Interviewer: How does a nanobody grip a helical surface where hydrophobic side chains lie among charged ones? That is the problem posed by this response regulatory domain-containing protein from Chloroflexota.

Target: MVAWNSSGANKMQNILVISKDEEMLNVWTTFFREKNYQVICEKNPNEGLQTSRLLTPALIIIDLDLSQSEYLEFCRQIRSTTNGSILVLASKNNESDISNYYQVGADELITKPVNPMAVLIKAITRLARQEWITPRKEVVQVHV

Starting nanobody: EVQLVESGGGLVQAGGSLRLSCVASGITVSKELMAWYRQPPGNERDWVATIYPQYTDYADSVKGRFTVSRDNAKNTLYLQMNSLEPEDTATYYCWDWYSDIWGQGTLVTVSS

Predicted structure:
């Protein structure tokens, strides 16, 4: 039984939430902070991107009201800043939309409207998988 | 000390049913955010179902077939699994959010 980091260094991981929905933010913040995650909230895409570059978060939840083309480009930009998990909340998703989000590097696409607890569970599952099975995602975008 | 002990796994034919139990000590099941996960052979551990006061949710692959519930008097979490399919073959774990404690798992094998 080997701990994640046997050296015992500071394990506070950053969670970035990019959303204007204060009710959902309150739910997630409450649960994550009880587990010693640092939750940073940004309301704007540009600020969210800058924070992701600075902090390289373990998890990013994106909940914005953008056109699909803007959203996909933003997800691509976020993916380039971190190997952490990216959860995207979006409305009116068909099968083509789903594939496009995964192709730009999203790990989960969640269709709104959605209960904030459902988002929390997907987030927890992603964080738990990072601890159990593999090093952080090796970017497979370099195909051979 | 928090302990979670799963039981109820076994071999079952496709279309059959099983009920898994997770007996808890060191926590009060009725107040906790708890979940069932499963690890299919050779694959990653995947989320199955979650229960919290006034909230339940399920993975799409099990909706309508699986039901999570609890018995507060026995401090036990249940997973009722109906209409089992070979793809449900996995080791099933219960998990508690606040303690971050997992059980040791119980194996479910669904034969065709």
């Amino acid at each position: 039984m080997v701990a994640w980091n046997s050296s015992g260094a500071n394990k506070m991981q950053n969670i970035l939430v990019i959303s204007k929905d204060e009710e959902m933010l309150n739910v997630w913040t409450t649960f994550f902070r009880e587990k010693n995650y640092q939750v940073i909230c940004e309301k704007n895409p540009n600020e969210g991107l800058q924070t992701s570059r600075l902090l390289t978060p373990a998890l990013i939840i994106i909940d914005l009201d953008l056109s699909q083309s803007e959203y996909l480009e933003f997800c691509r930009q976020i993916r380039s800043t971190t190997n952490g998990s990216i959860l995207v909340l979006a409305s009116k998703n068909n099968e083509s939309d789903i594939s496009n989000y995964y192709q730009v590097g999203a790990d989960e696409l969640i269709t709104k409207p959605v209960n904030p607890m459902a988002v929390l569970i997907k987030a927890i599952t992603r964080l738990a998988r990072q601890e159990w099975i593999t090093p952080r995602k090796e970017v497979v975008q370099v195909h051979v | 000390e928090v302990q979670l002990v799963e039981s109820g796994g076994g071999l079952v034919q496709a279309g059959g049913s099983l009920r898994l139990s997770c007996v808890a000590s060191g926590i009060t099941v009725s107040k906790e955010l708890m979940a069932w996960y499963r690890q299919p052979p050779g694959n990653e551990r995947d989320w199955v179902a979650t229960i919290y006061p006034q909230y339940t949710d399920y993975a799409d692959s099990v909706k309508g077939r699986f039901t999570v519930s609890r018995d507060n008097a026995k401090n036990t979490l249940y997973l009722q699994m109906n209409s089992l399919e070979p793809e449900d073959t996995a080791t099933y774990y219960c998990w508690d959010w606040y303690s971050d404690i997992w059980g040791q798992g119980t194996l479910v094998t669904v034969s065709s």

Designer: The site mixes target Phe31, Met117, Ile121, Ile124 and Trp132 with Lys35, Arg129 and Glu131, and the nanobody meets it with all three CDR loops and its framework. Numbering is sequential along each chain, not an antibody scheme. All structures and binding effects here are computed predictions, not experimental results.

Interviewer: What does Y55N/D100E do?

Designer: The modelled interface deteriorates, so the starting design stays. In CDR2, Tyr55 lies against target Asn115 and Met117 and hydrogen-bonds to the Ala118 backbone; in CDR3, Asp100 forms a salt bridge with target Lys35. The variant has no reliable placement, and neither mutation can be singled out.

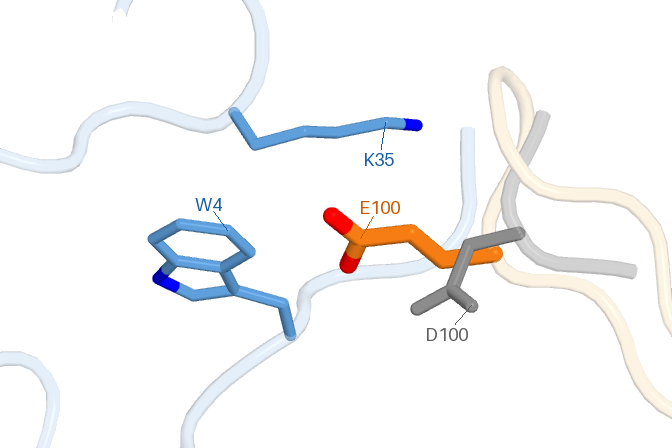
D100E beside target Trp4 and Lys35, with the old side chain gray, the new orange and target residues blue. Each close-up shows one of several predicted models, with close polar atoms joined by dashes; the text counts only contacts that most of the models share.

Interviewer: And Y98M?

Designer: It is predicted to be advantageous and is kept. Both side chains at this CDR3 position touch target Glu34, so the contacts don't explain the gain.

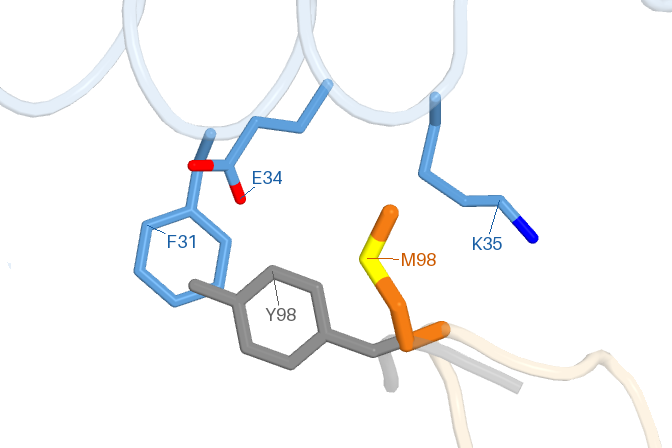
Y98M beside target Phe31, Glu34 and Lys35.

Interviewer: What about adding E32S/L33V/Y55H?

Designer: That is predicted to diminish binding sharply. In CDR1, Glu32 makes no lasting contact, while Leu33 touches target Phe31 and Ile124. Shrinking Leu33 and Tyr55 may cost packing, but the new contacts are uncertain.

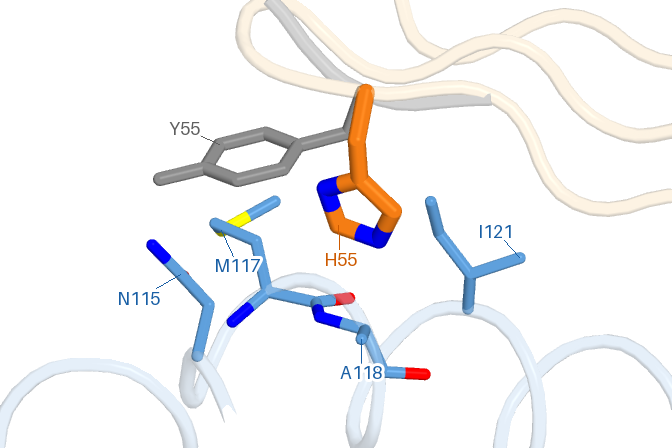
Y55H overlaid on the earlier pose, with target Asn115, Met117, Ala118 and Ile121.

Interviewer: How does Y52K/Y55F/W97L fare?

Designer: It is predicted to destabilize the complex greatly, leaving no dependable pose. Lysine puts a charge where CDR2's Tyr52 meets target Phe31 and Met117, phenylalanine removes Tyr55's hydroxyl, and leucine shrinks CDR3's Trp97. Any could contribute.

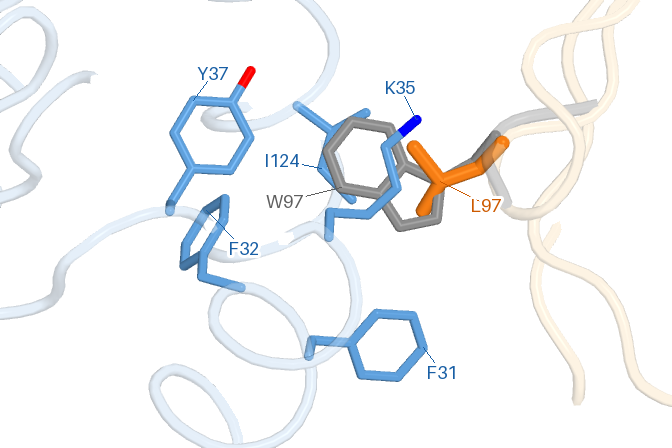
W97L overlaid on the earlier pose, with target Phe31, Phe32, Lys35 and Ile124.

Interviewer: And just E32S/Y55H?

Designer: This is also predicted to be very damaging, even with Leu33 intact. No clear pose emerges. Since Glu32 lacks a steady partner, the likelier cause is disturbing Tyr55, which here hydrogen-bonds to target Asn115 and touches Met117.

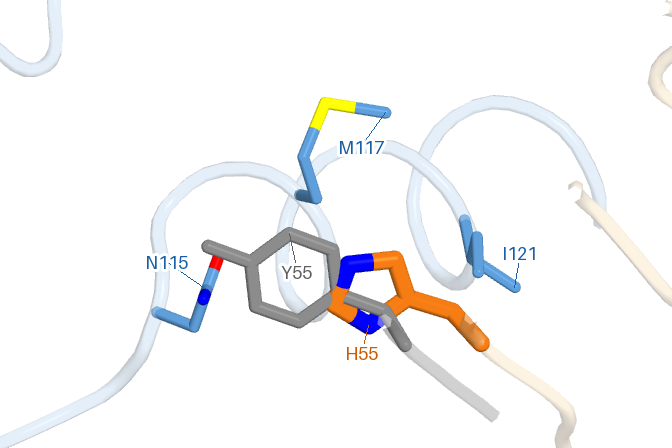
Y55H beside target Asn115, Met117 and Ile121.

Interviewer: What about W97I?

Designer: The modelled interface deteriorates severely. Trp97 spans target Phe31, Phe32, Lys35 and Ile124, with a backbone hydrogen bond to Lys35. The variant cannot be placed reliably; isoleucine is hydrophobic too, but probably too small to replace the broad indole ring.

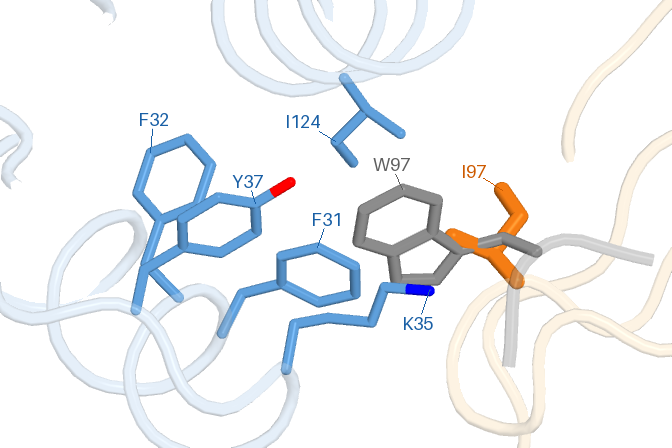
W97I beside target Phe31, Phe32, Lys35 and Ile124.

Interviewer: And T50I/Y52L/Y55F?

Designer: Predicted binding diminishes steeply, with no settled pose. Thr50 touches target Ile121, so three CDR2 contact residues change together. Simply making this loop more hydrophobic appears insufficient.

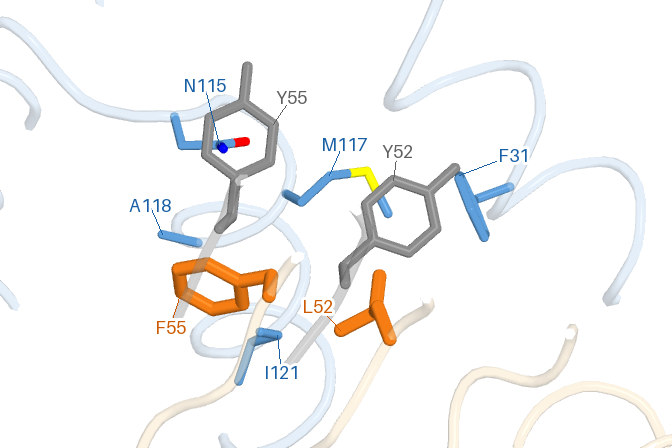
Y55F/Y52L beside target Phe31, Asn115, Met117 and Ile121.

Interviewer: What does Y52M/D100S do?

Designer: The modelled interface improves greatly, and both mutations join Y98M. Met52 lies against target Met117 and Ile121, where tyrosine met Phe31 and Met117. Asp100 sits near the like-charged target Glu131, whereas Ser100 hydrogen-bonds to both Glu131 and Lys35. Flexible packing and relief of repulsion are plausible reasons, though their shares are unknown.

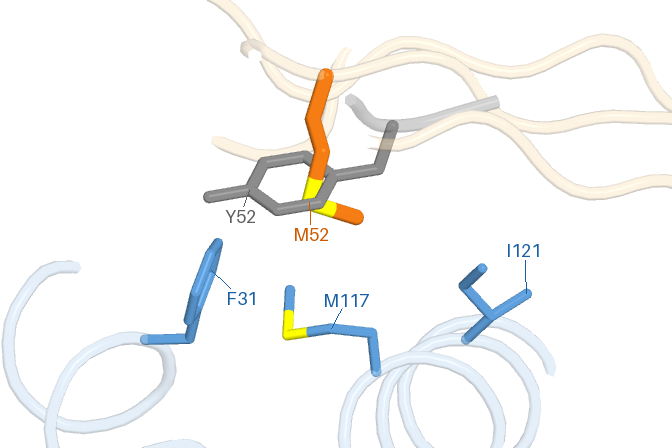
Y52M beside target Phe31, Met117 and Ile121.

Interviewer: How does E32S/Y55H fare on this background?

Designer: It is predicted to destabilize the complex and is dropped. Tyr55 now touches target Asn115, Met117 and Ile121, but histidine reaches only Met117, suggesting lost coverage. Binder position 32 still has no steady partner.

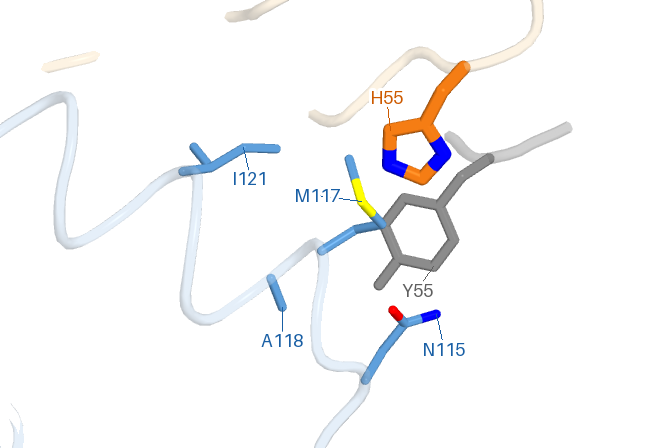
Y55H beside target Asn115, Met117, Ala118 and Ile121.

Interviewer: And L33V/Y55L/D57G?

Designer: This is predicted to boost binding, giving the best design so far. Leu55 trades target Asn115 for Ala118 while keeping Met117 and Ile121, a nonpolar patch that should suit leucine. Gly57 removes a charge at its edge. Val33 keeps target Phe31 but loses Ile124, and binder Tyr37 loses its hydrogen bond to target Thr125. Credit belongs to the combination.

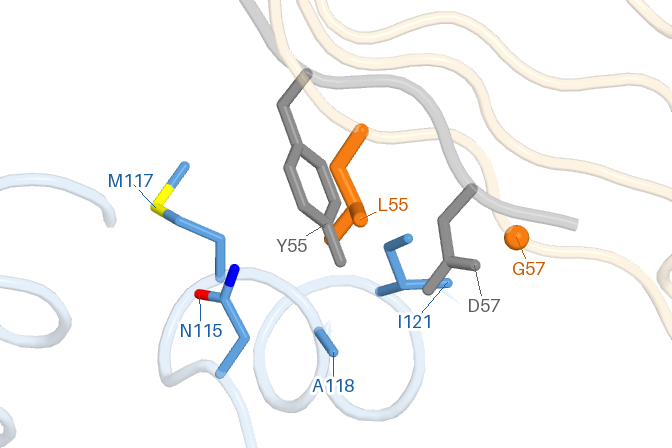
Y55L/D57G beside target Asn115, Met117, Ala118 and Ile121.

Interviewer: What about M52Y/L55Y?

Designer: Restoring both tyrosines is predicted to be very damaging. Met52 now touches target Phe31, Leu120 and Ile121. Each tyrosine reaches only Met117 and Ile121, so these positions give up Phe31, Leu120 and Ala118. The rings may fit this remodelled loop poorly.

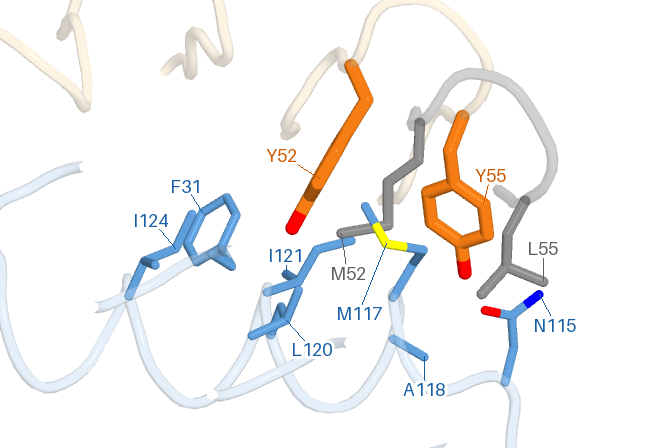
M52Y/L55Y beside target Phe31, Met117, Ala118, Leu120 and Ile121.

Interviewer: And M52F?

Designer: The modelled interface deteriorates. Phenylalanine gains target Met117 and Ile124 but loses Leu120, and binder Leu55 loses target Ile121. A rigid ring may disturb neighbouring packing that methionine accommodates.

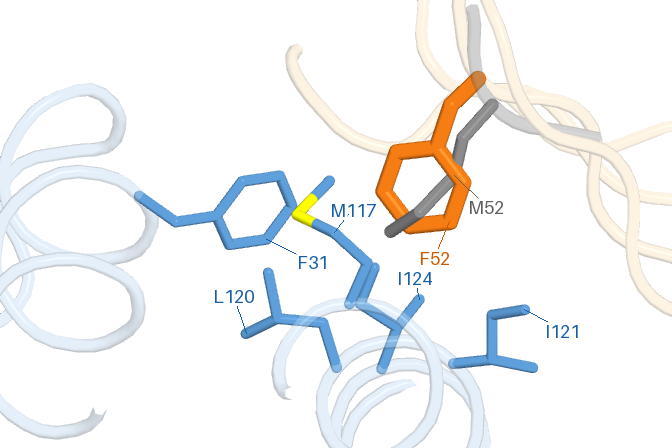
M52F beside target Phe31, Met117, Leu120, Ile121 and Ile124.

Interviewer: What does T50D/L55D do?

Designer: It is predicted to destabilize the complex severely, with no trustworthy pose. The original residues together cover target Met117, Ala118 and Ile121. Burying carboxylates there would probably strip away their water without supplying a countercharge.

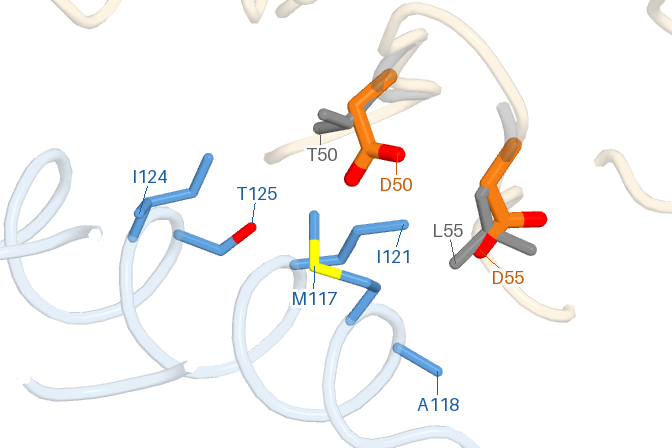
L55D/T50D overlaid on the earlier pose, with target Met117, Ala118 and Ile121.

Interviewer: And W97F/M98W?

Designer: Predicted binding diminishes greatly, and the placement becomes uncertain. In the best design so far, Trp97 also reaches target Tyr37 and Leu127, while Met98 touches target Lys35. A smaller ring at 97 may leave gaps, or a bulky one at 98 may crowd the loop.

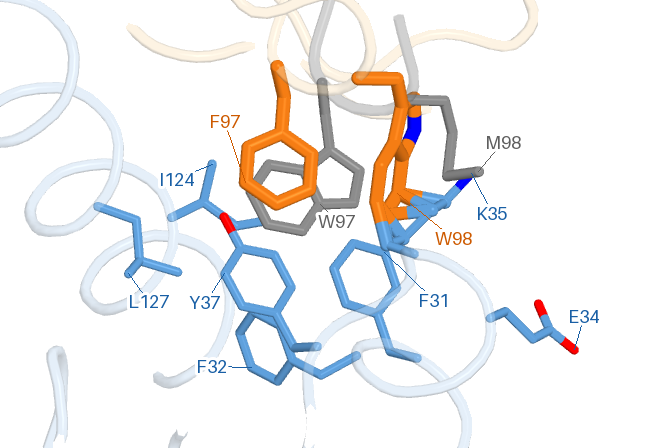
W97F/M98W beside target Phe31, Lys35, Tyr37 and Leu127.

Interviewer: How about T50Y?

Designer: It is predicted to be highly damaging. Thr50 rests against target Ile121, probably with too little room for tyrosine, although there is no reliable pose to confirm that.

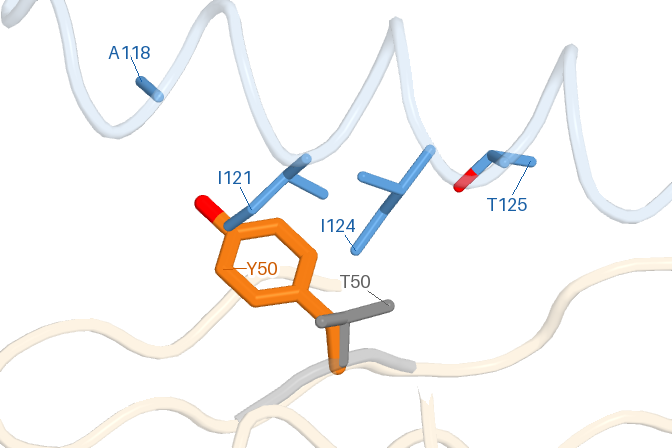
T50Y overlaid on the earlier pose, with target Ala118, Ile121, Ile124 and Thr125.

Interviewer: Which design is best overall?

Designer: The one carrying L33V/Y52M/Y55L/D57G/Y98M/D100S. Its modelled interface improves greatly on the start and is predicted with moderate confidence.

Final nanobody: EVQLVESGGGLVQAGGSLRLSCVASGITVSKEVMAWYRQPPGNERDWVATIMPQLTGYADSVKGRFTVSRDNAKNTLYLQMNSLEPEDTATYYCWDWMSSIWGQGTLVTVSS

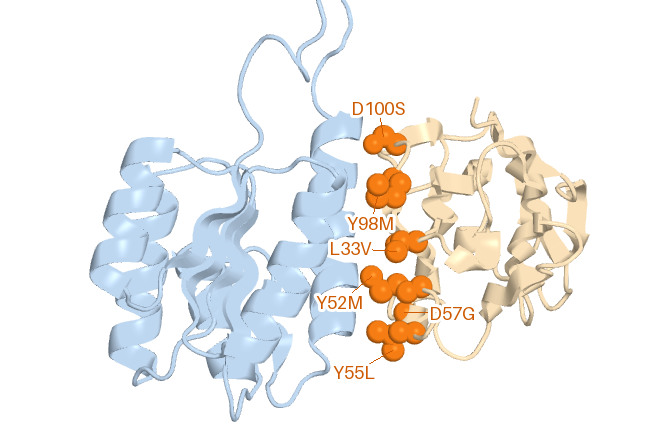
The final complex, with the target pale blue, the binder pale orange and changed side chains as orange spheres.

Interviewer: So what does this target want from a binder?

Designer: The predictions favor tryptophan at binder position 97, spread across target Phe31, Phe32, Lys35 and Ile124. Around target Ile121, they favor compact Thr50 with nonpolar, nonaromatic Met52 and Leu55, the latter in company with Val33 and Gly57. Beside target Lys35, they favor Met98 and a small, neutral hydrogen-bonding residue at 100, though Ser100 is never assessed alone.

Unchanged binder residues complete the modelled interface: Trp47 and Trp95 cover target Ile121 and Ile124, Glu44 pairs with target Arg129, and Arg45 lies against target Trp132. The predictions argue against shrinking Trp97, putting tyrosine at 50 or an aromatic ring at 52, and combinations that bring charge to 50, 52 or 55, or histidine or asparagine to 55.